# A nanobody against an AraC family ligand binding domain

The target is an AraC family ligand binding domain-containing protein from Mycobacterium tuberculosis, possibly just one domain of it: MSENSHHRLATTSLTLPPGARIERHRHPSHQIVYPSAGAVSVTTHAGTWITPVNRAIWIPAGCWHQHKFHGHTQFHGVALDPQRYRGGPATPTVLAVNPLMRELIIACSVSYTHL

The starting nanobody is: QVQLQESGGGLVQAGGSLRLSCAASGNLFEYRATGWYRQAPGKERELVAGIMPDDIKIYADSVKGRFTISRDNAKNTVYLQMNSLKPEDTAVYYCAVGKYTGSFDADGMEYWGQGTQVTVSS

In silico complex, binder last:
Amino acid sequence: MSENSHHRLATTSLTLPPGARIERHRHPSHQIVYPSAGAVSVTTHAGTWITPVNRAIWIPAGCWHQHKFHGHTQFHGVALDPQRYRGGPATPTVLAVNPLMRELIIACSVSYTHL
Amino acid sequence: QVQLQESGGGLVQAGGSLRLSCAASGNLFEYRATGWYRQAPGKERELVAGIMPDDIKIYADSVKGRFTISRDNAKNTVYLQMNSLKPEDTAVYYCAVGKYTGSFDADGMEYWGQGTQVTVSS
């Protein structure tokens, strides 16, 4: 019983309690994972990455991954269509997040979460 | 008016299984975050499992690999399959639907069921 490989990713903002996790899955979009509060562990075939508030992680389209949330977390996932955004890294990659980038990620993810 | 109705609780021996159901009076689960929560006596209500409209599933670390959340939109029902039950899983289990998509804090839930008791005997 696994529905994880067919999951379609949307740009989203999640508020998560300590100890929550998203089970292993993949999706056809690239994803930027950023915690504006708390911290997120992302596990891929290439290893485990912990992203505090000054870092984000790039997850290439099709890459199997899972998330674990540390503390009370404000999680932001930005979905990018690989047909439109072809220049990103081919492997999971840590990104530095300056204050402008932080606000852009938050604004993008909050706007797309509201329906 | 939205109503949520839990069923499937009961008494079970350790190692056993139960399947909880949460039926909605409206078409809520397709468009809103949904969660199963539990509360043991003297403890705070805690998230057990959650499911997003886009089928992202979230689990508490304490139930990893033992519990599975699922949704049947045609029946307006969300399920919690609980396997390998332990005495520490004993609690009242609540179904809840979020005010906004994307929050699994209890404060972000708009509608709650009345709860169903799960008791796991050793």

Numbering runs sequentially along each chain and follows no antibody scheme. All structures and effects here come from comparing computer predictions, not from measurements.

The site centres on two target strands, T12 to L16 and G19 to I22. CDR3 pairs with the first through backbone hydrogen bonds to target T15, and reaches target H72 and T113. CDR2 lies against target L14, L16 and I22 and bonds to the backbone of R21. From the framework, L47 rests on target P17, and D61 meets target G19 and K68.

Each mutant is compared with the parent, the best design up to that point. Swaps are always in the binder.

## The strands around L14 and I22

G102→Y replaces a CDR3 glycine whose backbone bonds to target T15. Predicted binding is far weaker, and the mutant has no reliable pose. This version of the loop may struggle to accommodate a ring, though there are no contacts to confirm it.

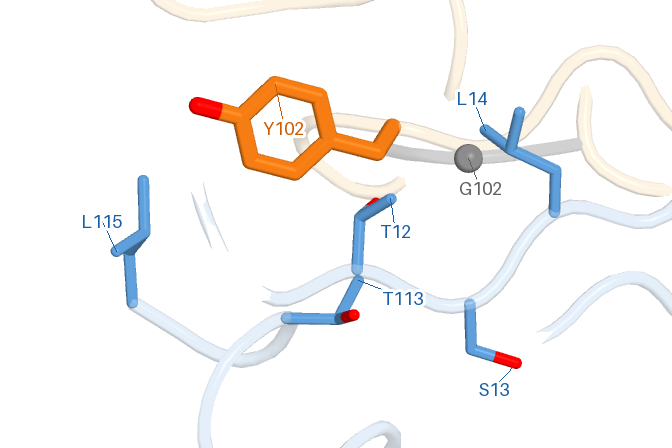
G102→Y laid onto the parent's pose near target S13, L14 and T113, with the old side chain gray, the new one orange and target residues blue. Throughout, dashed lines are the polar contacts of just the one model drawn; some don't hold up in repeat predictions, and the text doesn't count them.

I56→V + Y59→F alters two CDR2 residues: I56 lies on target I22, while Y59 bonds to the backbone of target R21 and leans on E23. The pair is predicted to be harmless but no help, so the parent stays. Those contacts survive, V56 adds target H25, and binder K57 meets target E23. The tyrosine hydroxyl appears dispensable.

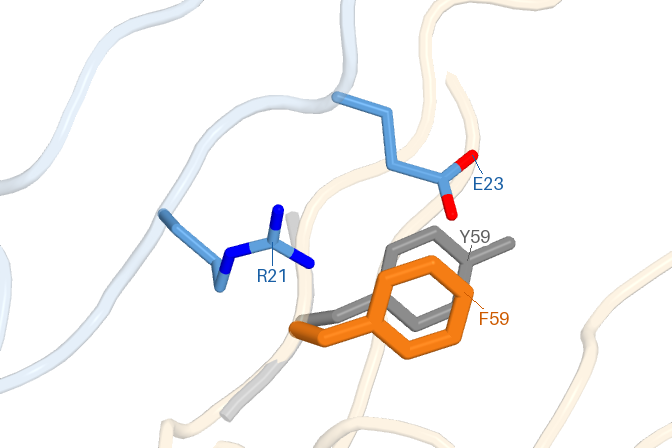
Y59→F beside target R21 and E23.

M52→L changes the CDR2 side chain resting on target L14. Computed binding goes up, and this mutant becomes the parent. L52 keeps that contact, and binder D61 gains a salt bridge with target R21. Leucine is less flexible than methionine and may fit this hydrophobic spot more neatly.

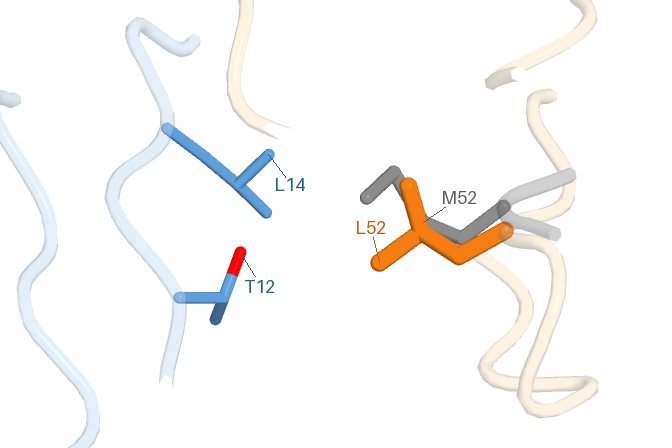
M52→L beside target T12 and L14.

In G102→Y + D105→E, the glycine now only brushes target S13 to T15, and D105 hydrogen-bonds to target H72. The mutant ranks better, and both swaps carry forward. Y102 lies against target L14 and T113 and bonds to the T15 backbone, while the longer E105 keeps the H72 bond and reaches target P17. CDR2 loses contacts with target H25 and E23. The tyrosine was harmful on its own in the starting design, so it seems to need L52, E105 or both.

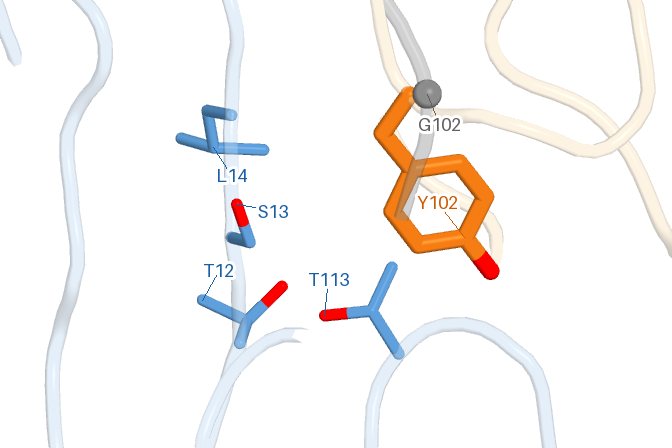
G102→Y among target T12, S13, L14 and T113.

## CDR3 beside T113 and H114

D55→N + T101→I + Y102→I + S103→G rewrites three consecutive CDR3 residues. T101 grazes target H114, Y102 covers target L14 and T113, and S103 sits on target T15; D55 has no lasting contact. Computed binding falls sharply, and no dependable pose emerges. Losing the ring or loosening the loop with glycine could be responsible, but the swaps cannot be separated.

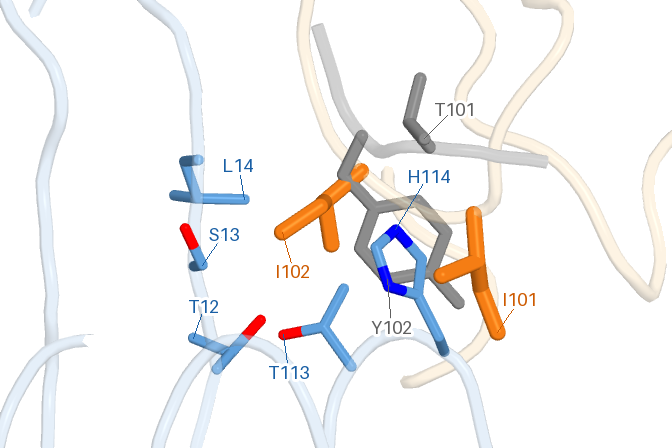
Y102→I and T101→I laid onto the parent's pose near target L14, T113 and H114.

E30→K + T101→R adds positive charge at a CDR1 position with no steady contact and at the threonine grazing target H114. It ranks far worse. K30 stays free, R101 merely skims target T113, and target T15 trades its contact with binder S103 for one with E105. The bulky arginine is the likelier cause, since it may disturb the loop without finding a partner.

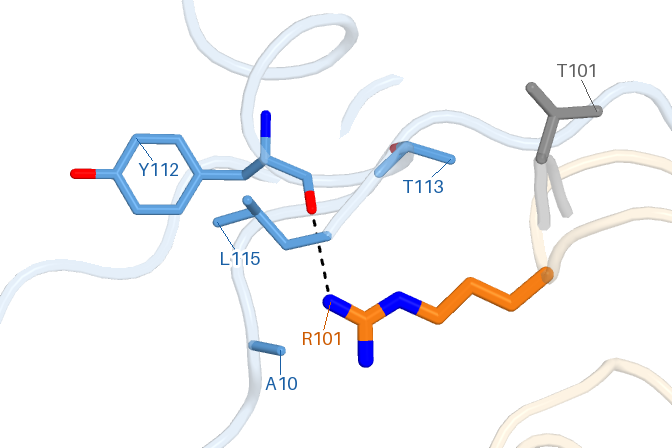
T101→R near target A10, Y112, T113 and L115, with the parent laid onto the new pose.

Y59→F + Y102→W changes the ring on target E23 and the ring on target L14 and T113. Predicted binding is weaker. Both positions keep their contacts, and W102 even adds a hydrogen bond to the target T113 backbone, so the contacts do not explain the loss. F59 was tolerated earlier, which casts suspicion on the larger tryptophan.

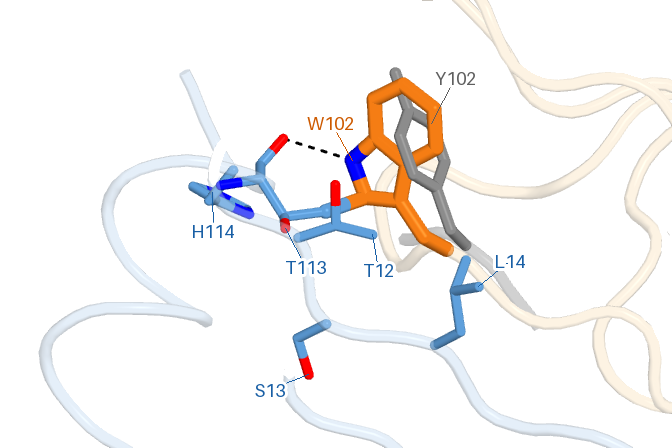
Y102→W near target L14, T113 and H114.

## The T15 backbone and the rim of the site

K57→R exchanges a CDR2 lysine that only skims target R21, I22 and E23. Computed binding is essentially unchanged, and the swap is not kept. Arginine has the same charge and stays just as loosely engaged.

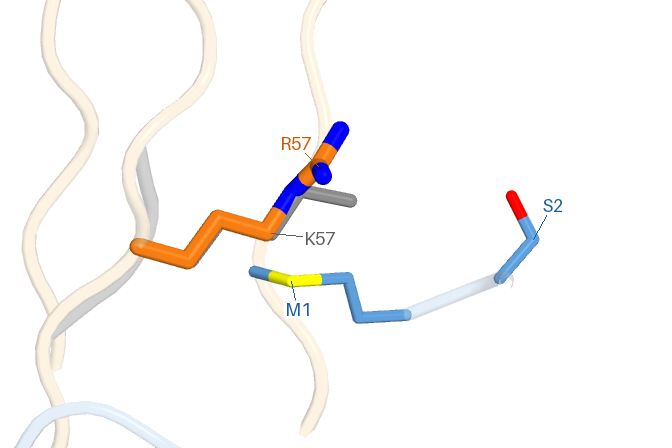
K57→R with target M1 and S2.

Y102→L + F104→H replaces two rings that flank the backbone pairing with target T15, one on target L14 and T113, the other on target L16. The pair is predicted to be very harmful. The pose shifts, L102 bonds to the backbone of target S13 and T15 but loses T113, and H104 scarcely reaches T15. Binder L52 and I58 come off target L14 and L16, while other CDR2 residues gain target E23 and H25. The two aromatics probably help seat the whole binder on this hydrophobic patch.

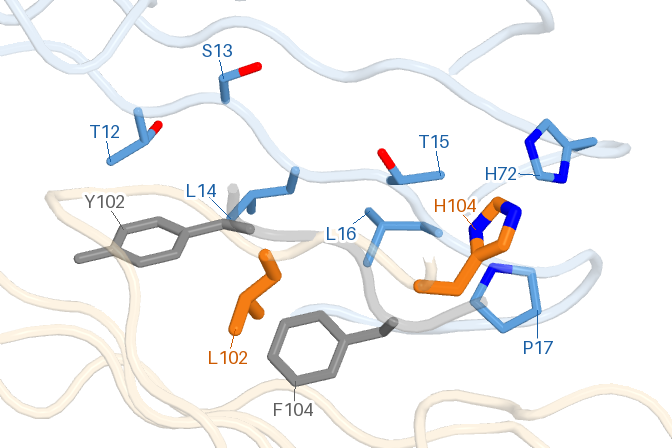
Y102→L and F104→H along target T12 to P17, with H72.

D55→N + T101→S changes an aspartate with no steady partner and the threonine grazing target H114. The mutant ranks level with the parent, which stays. N55 remains free, and S101 brushes target T113 and H114. A small polar residue seems sufficient at 101, and N55 is unlikely to explain the earlier loss of pose.

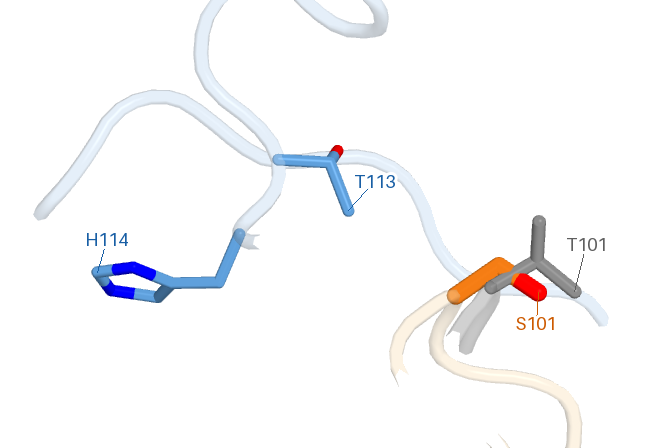
T101→S beside target T113 and H114.

Y59→F + S103→V removes a hydroxyl from the residue on target E23 and another from the residue on target T15. Predicted binding is much weaker, with no trustworthy pose. Since F59 kept its contacts in other mutants, valine is the main suspect, and position 103 may need a polar side chain.

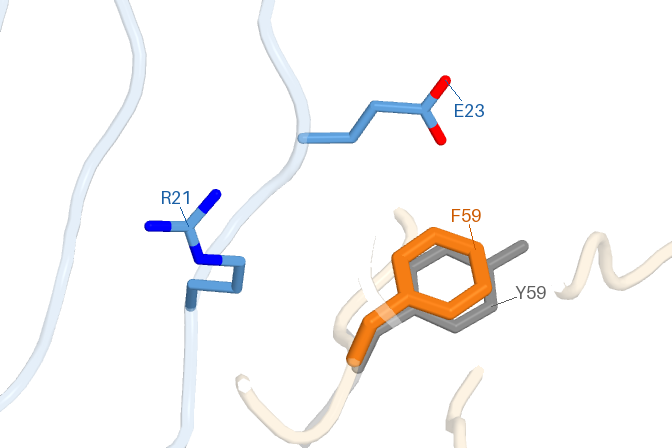
Y59→F beside target R21 and E23.

D55→G + D107→E changes two aspartates, neither in steady contact with the target. Computed binding holds about level, and the parent is retained. The replacements find no partners either, as expected for positions outside the main interface.

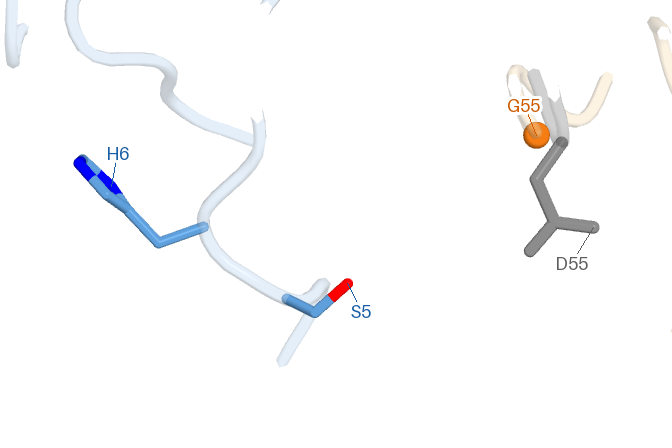
D55→G near target S5 and H6.

## CDR2 along R21 and I22, and the L16 patch

E30→R + Y59→N reverses the free CDR1 charge and shrinks the residue that bonds to the target R21 backbone and leans on E23. Predicted binding is stronger, making this the new parent. R30 has no steady contact. N59 keeps the backbone bond but leaves E23, and binder D61 settles against target G19. A smaller residue at 59 may let this edge sit closer, though the charge change could also contribute. R30 also makes it less likely that K30 caused the earlier drop.

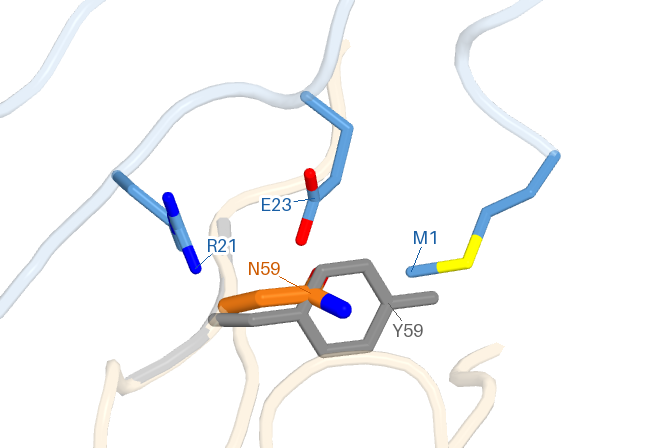
Y59→N near target M1, R21 and E23.

K57→L + F104→L alters the lysine skimming target R21 and I22 and the ring on target L16. The mutant ranks worse. Both leucines reproduce the old contacts, including the bond from 104 to the target T15 backbone, and binder I56 and I58 add target L9 and A20. The contacts offer no clear explanation, but leucine may fill the space at 104 less fully than phenylalanine.

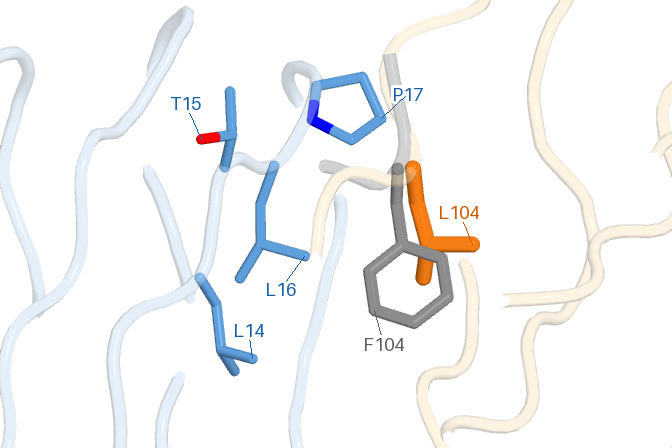
F104→L against target L14, T15, L16 and P17.

D55→G + I56→M + K57→R + S103→T changes three CDR2 neighbours and one CDR3 residue. D55 grazes target H7, I56 lies on target I22, K57 skims target R21 and I22, and S103 sits on target T15. The set is predicted to be helpful, and all four swaps carry forward.

R57 now forms a salt bridge with target E3, M56 stays on target I22, and G55 and T103 make only glancing contact. Binder Y102 gains target H114, and F104 moves from target L16 to L14. K57→R did nothing alone, so the new bridge may depend on the changes around it. Threonine resembles valine in shape but keeps a hydroxyl, supporting a polar preference at 103. No single swap can take the credit.

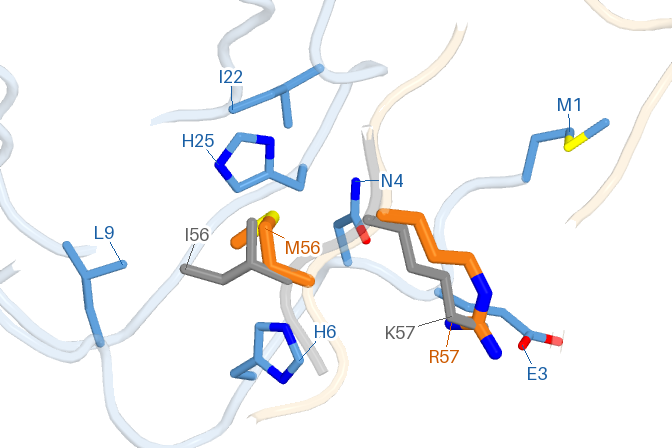
K57→R and I56→M near target E3, H6, I22 and H25.

G55→H + N59→F + Y102→H + E105→Q touches both loops. G55 brushes target H6, and N59 bonds to the target R21 backbone. Y102 covers target L14, T113 and H114, with hydrogen bonds to T15 and H114, while E105 lies on target T15 and P17 and bonds to H72. Computed binding goes down steeply. H55 gains target N4, F59 gains target E23, and binder D61 pairs with target K68. However, H102 loses both hydrogen bonds, and Q105 keeps only target T15. These CDR3 losses probably outweigh the gains.

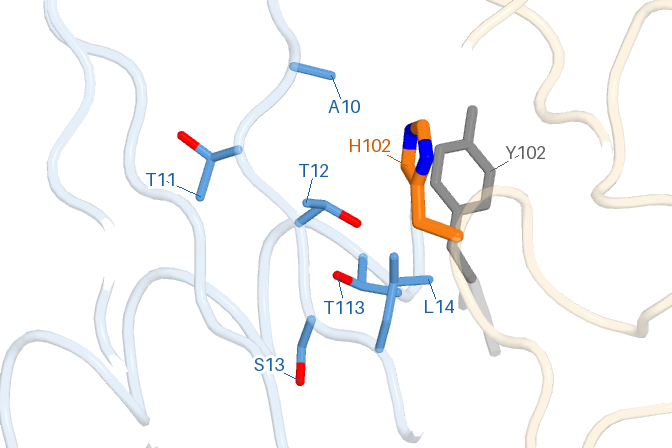
Y102→H near target T12, S13, L14 and T113, with the parent laid onto the new pose.

I58→Q + Y100→Q puts amides in place of the isoleucine spanning target L16 and I22 and the tyrosine on target H114 and L115. It ranks far worse and yields no credible pose. Both swaps remove hydrophobic packing, so either could be responsible.

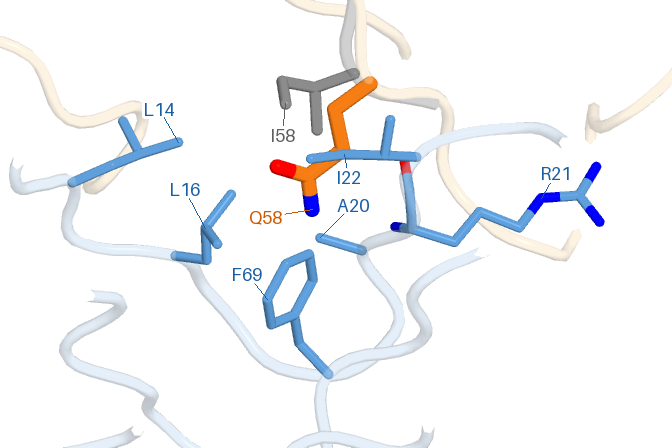
I58→Q laid onto the parent's pose among target L14, L16, I22 and F69.

## What the target wants

The best design carries E30→R + M52→L + D55→G + I56→M + K57→R + Y59→N + G102→Y + S103→T + D105→E. It ranks far better than the start, and its predicted interface is confident.

Its sequence is: QVQLQESGGGLVQAGGSLRLSCAASGNLFRYRATGWYRQAPGKERELVAGILPDGMRINADSVKGRFTISRDNAKNTVYLQMNSLKPEDTAVYYCAVGKYTYTFEADGMEYWGQGTQVTVSS

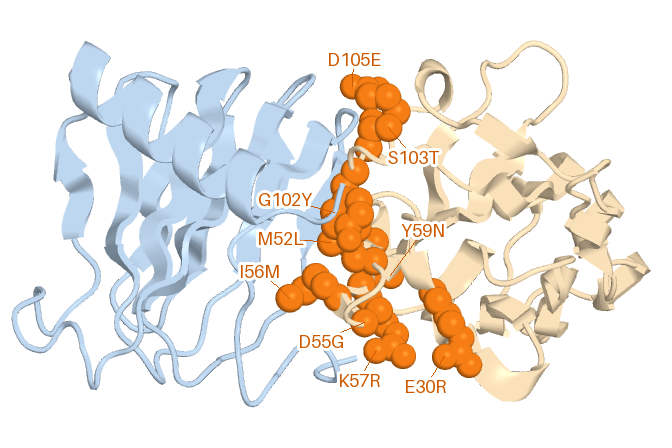
The final complex, with the target pale blue, the binder pale orange and side chains that differ from the start as orange spheres.

The predictions favor hydrophobic cover over target L14, L16 and I22, supplied by binder L52, M56, I58 and F104, with L47 on target P17. Only the leucine at 52 shows a gain in isolation. Backbone bonds hold the edges, from binder 102 and 104 to target T15, 59 to R21, and 61 to G19.

In CDR3, they favor Y100 on target H114 and L115, and Y102 across target L14, T113 and H114, the latter in the company of L52 and E105. Positions 101 and 103 suit serine or threonine, and 105 an acid that reaches target H72. At the rim, asparagine suffices at 59, and binder R57 and D61 pair with target E3 and R21. Positions 30, 55 and 107 appear permissive.

The predictions argue against bulk at 101, loss of the hydroxyl at 103, replacing the established Y102 or F104, and polar residues at 58 and 100. Those warnings all come from combined swaps, so each position's share of the harm remains uncertain.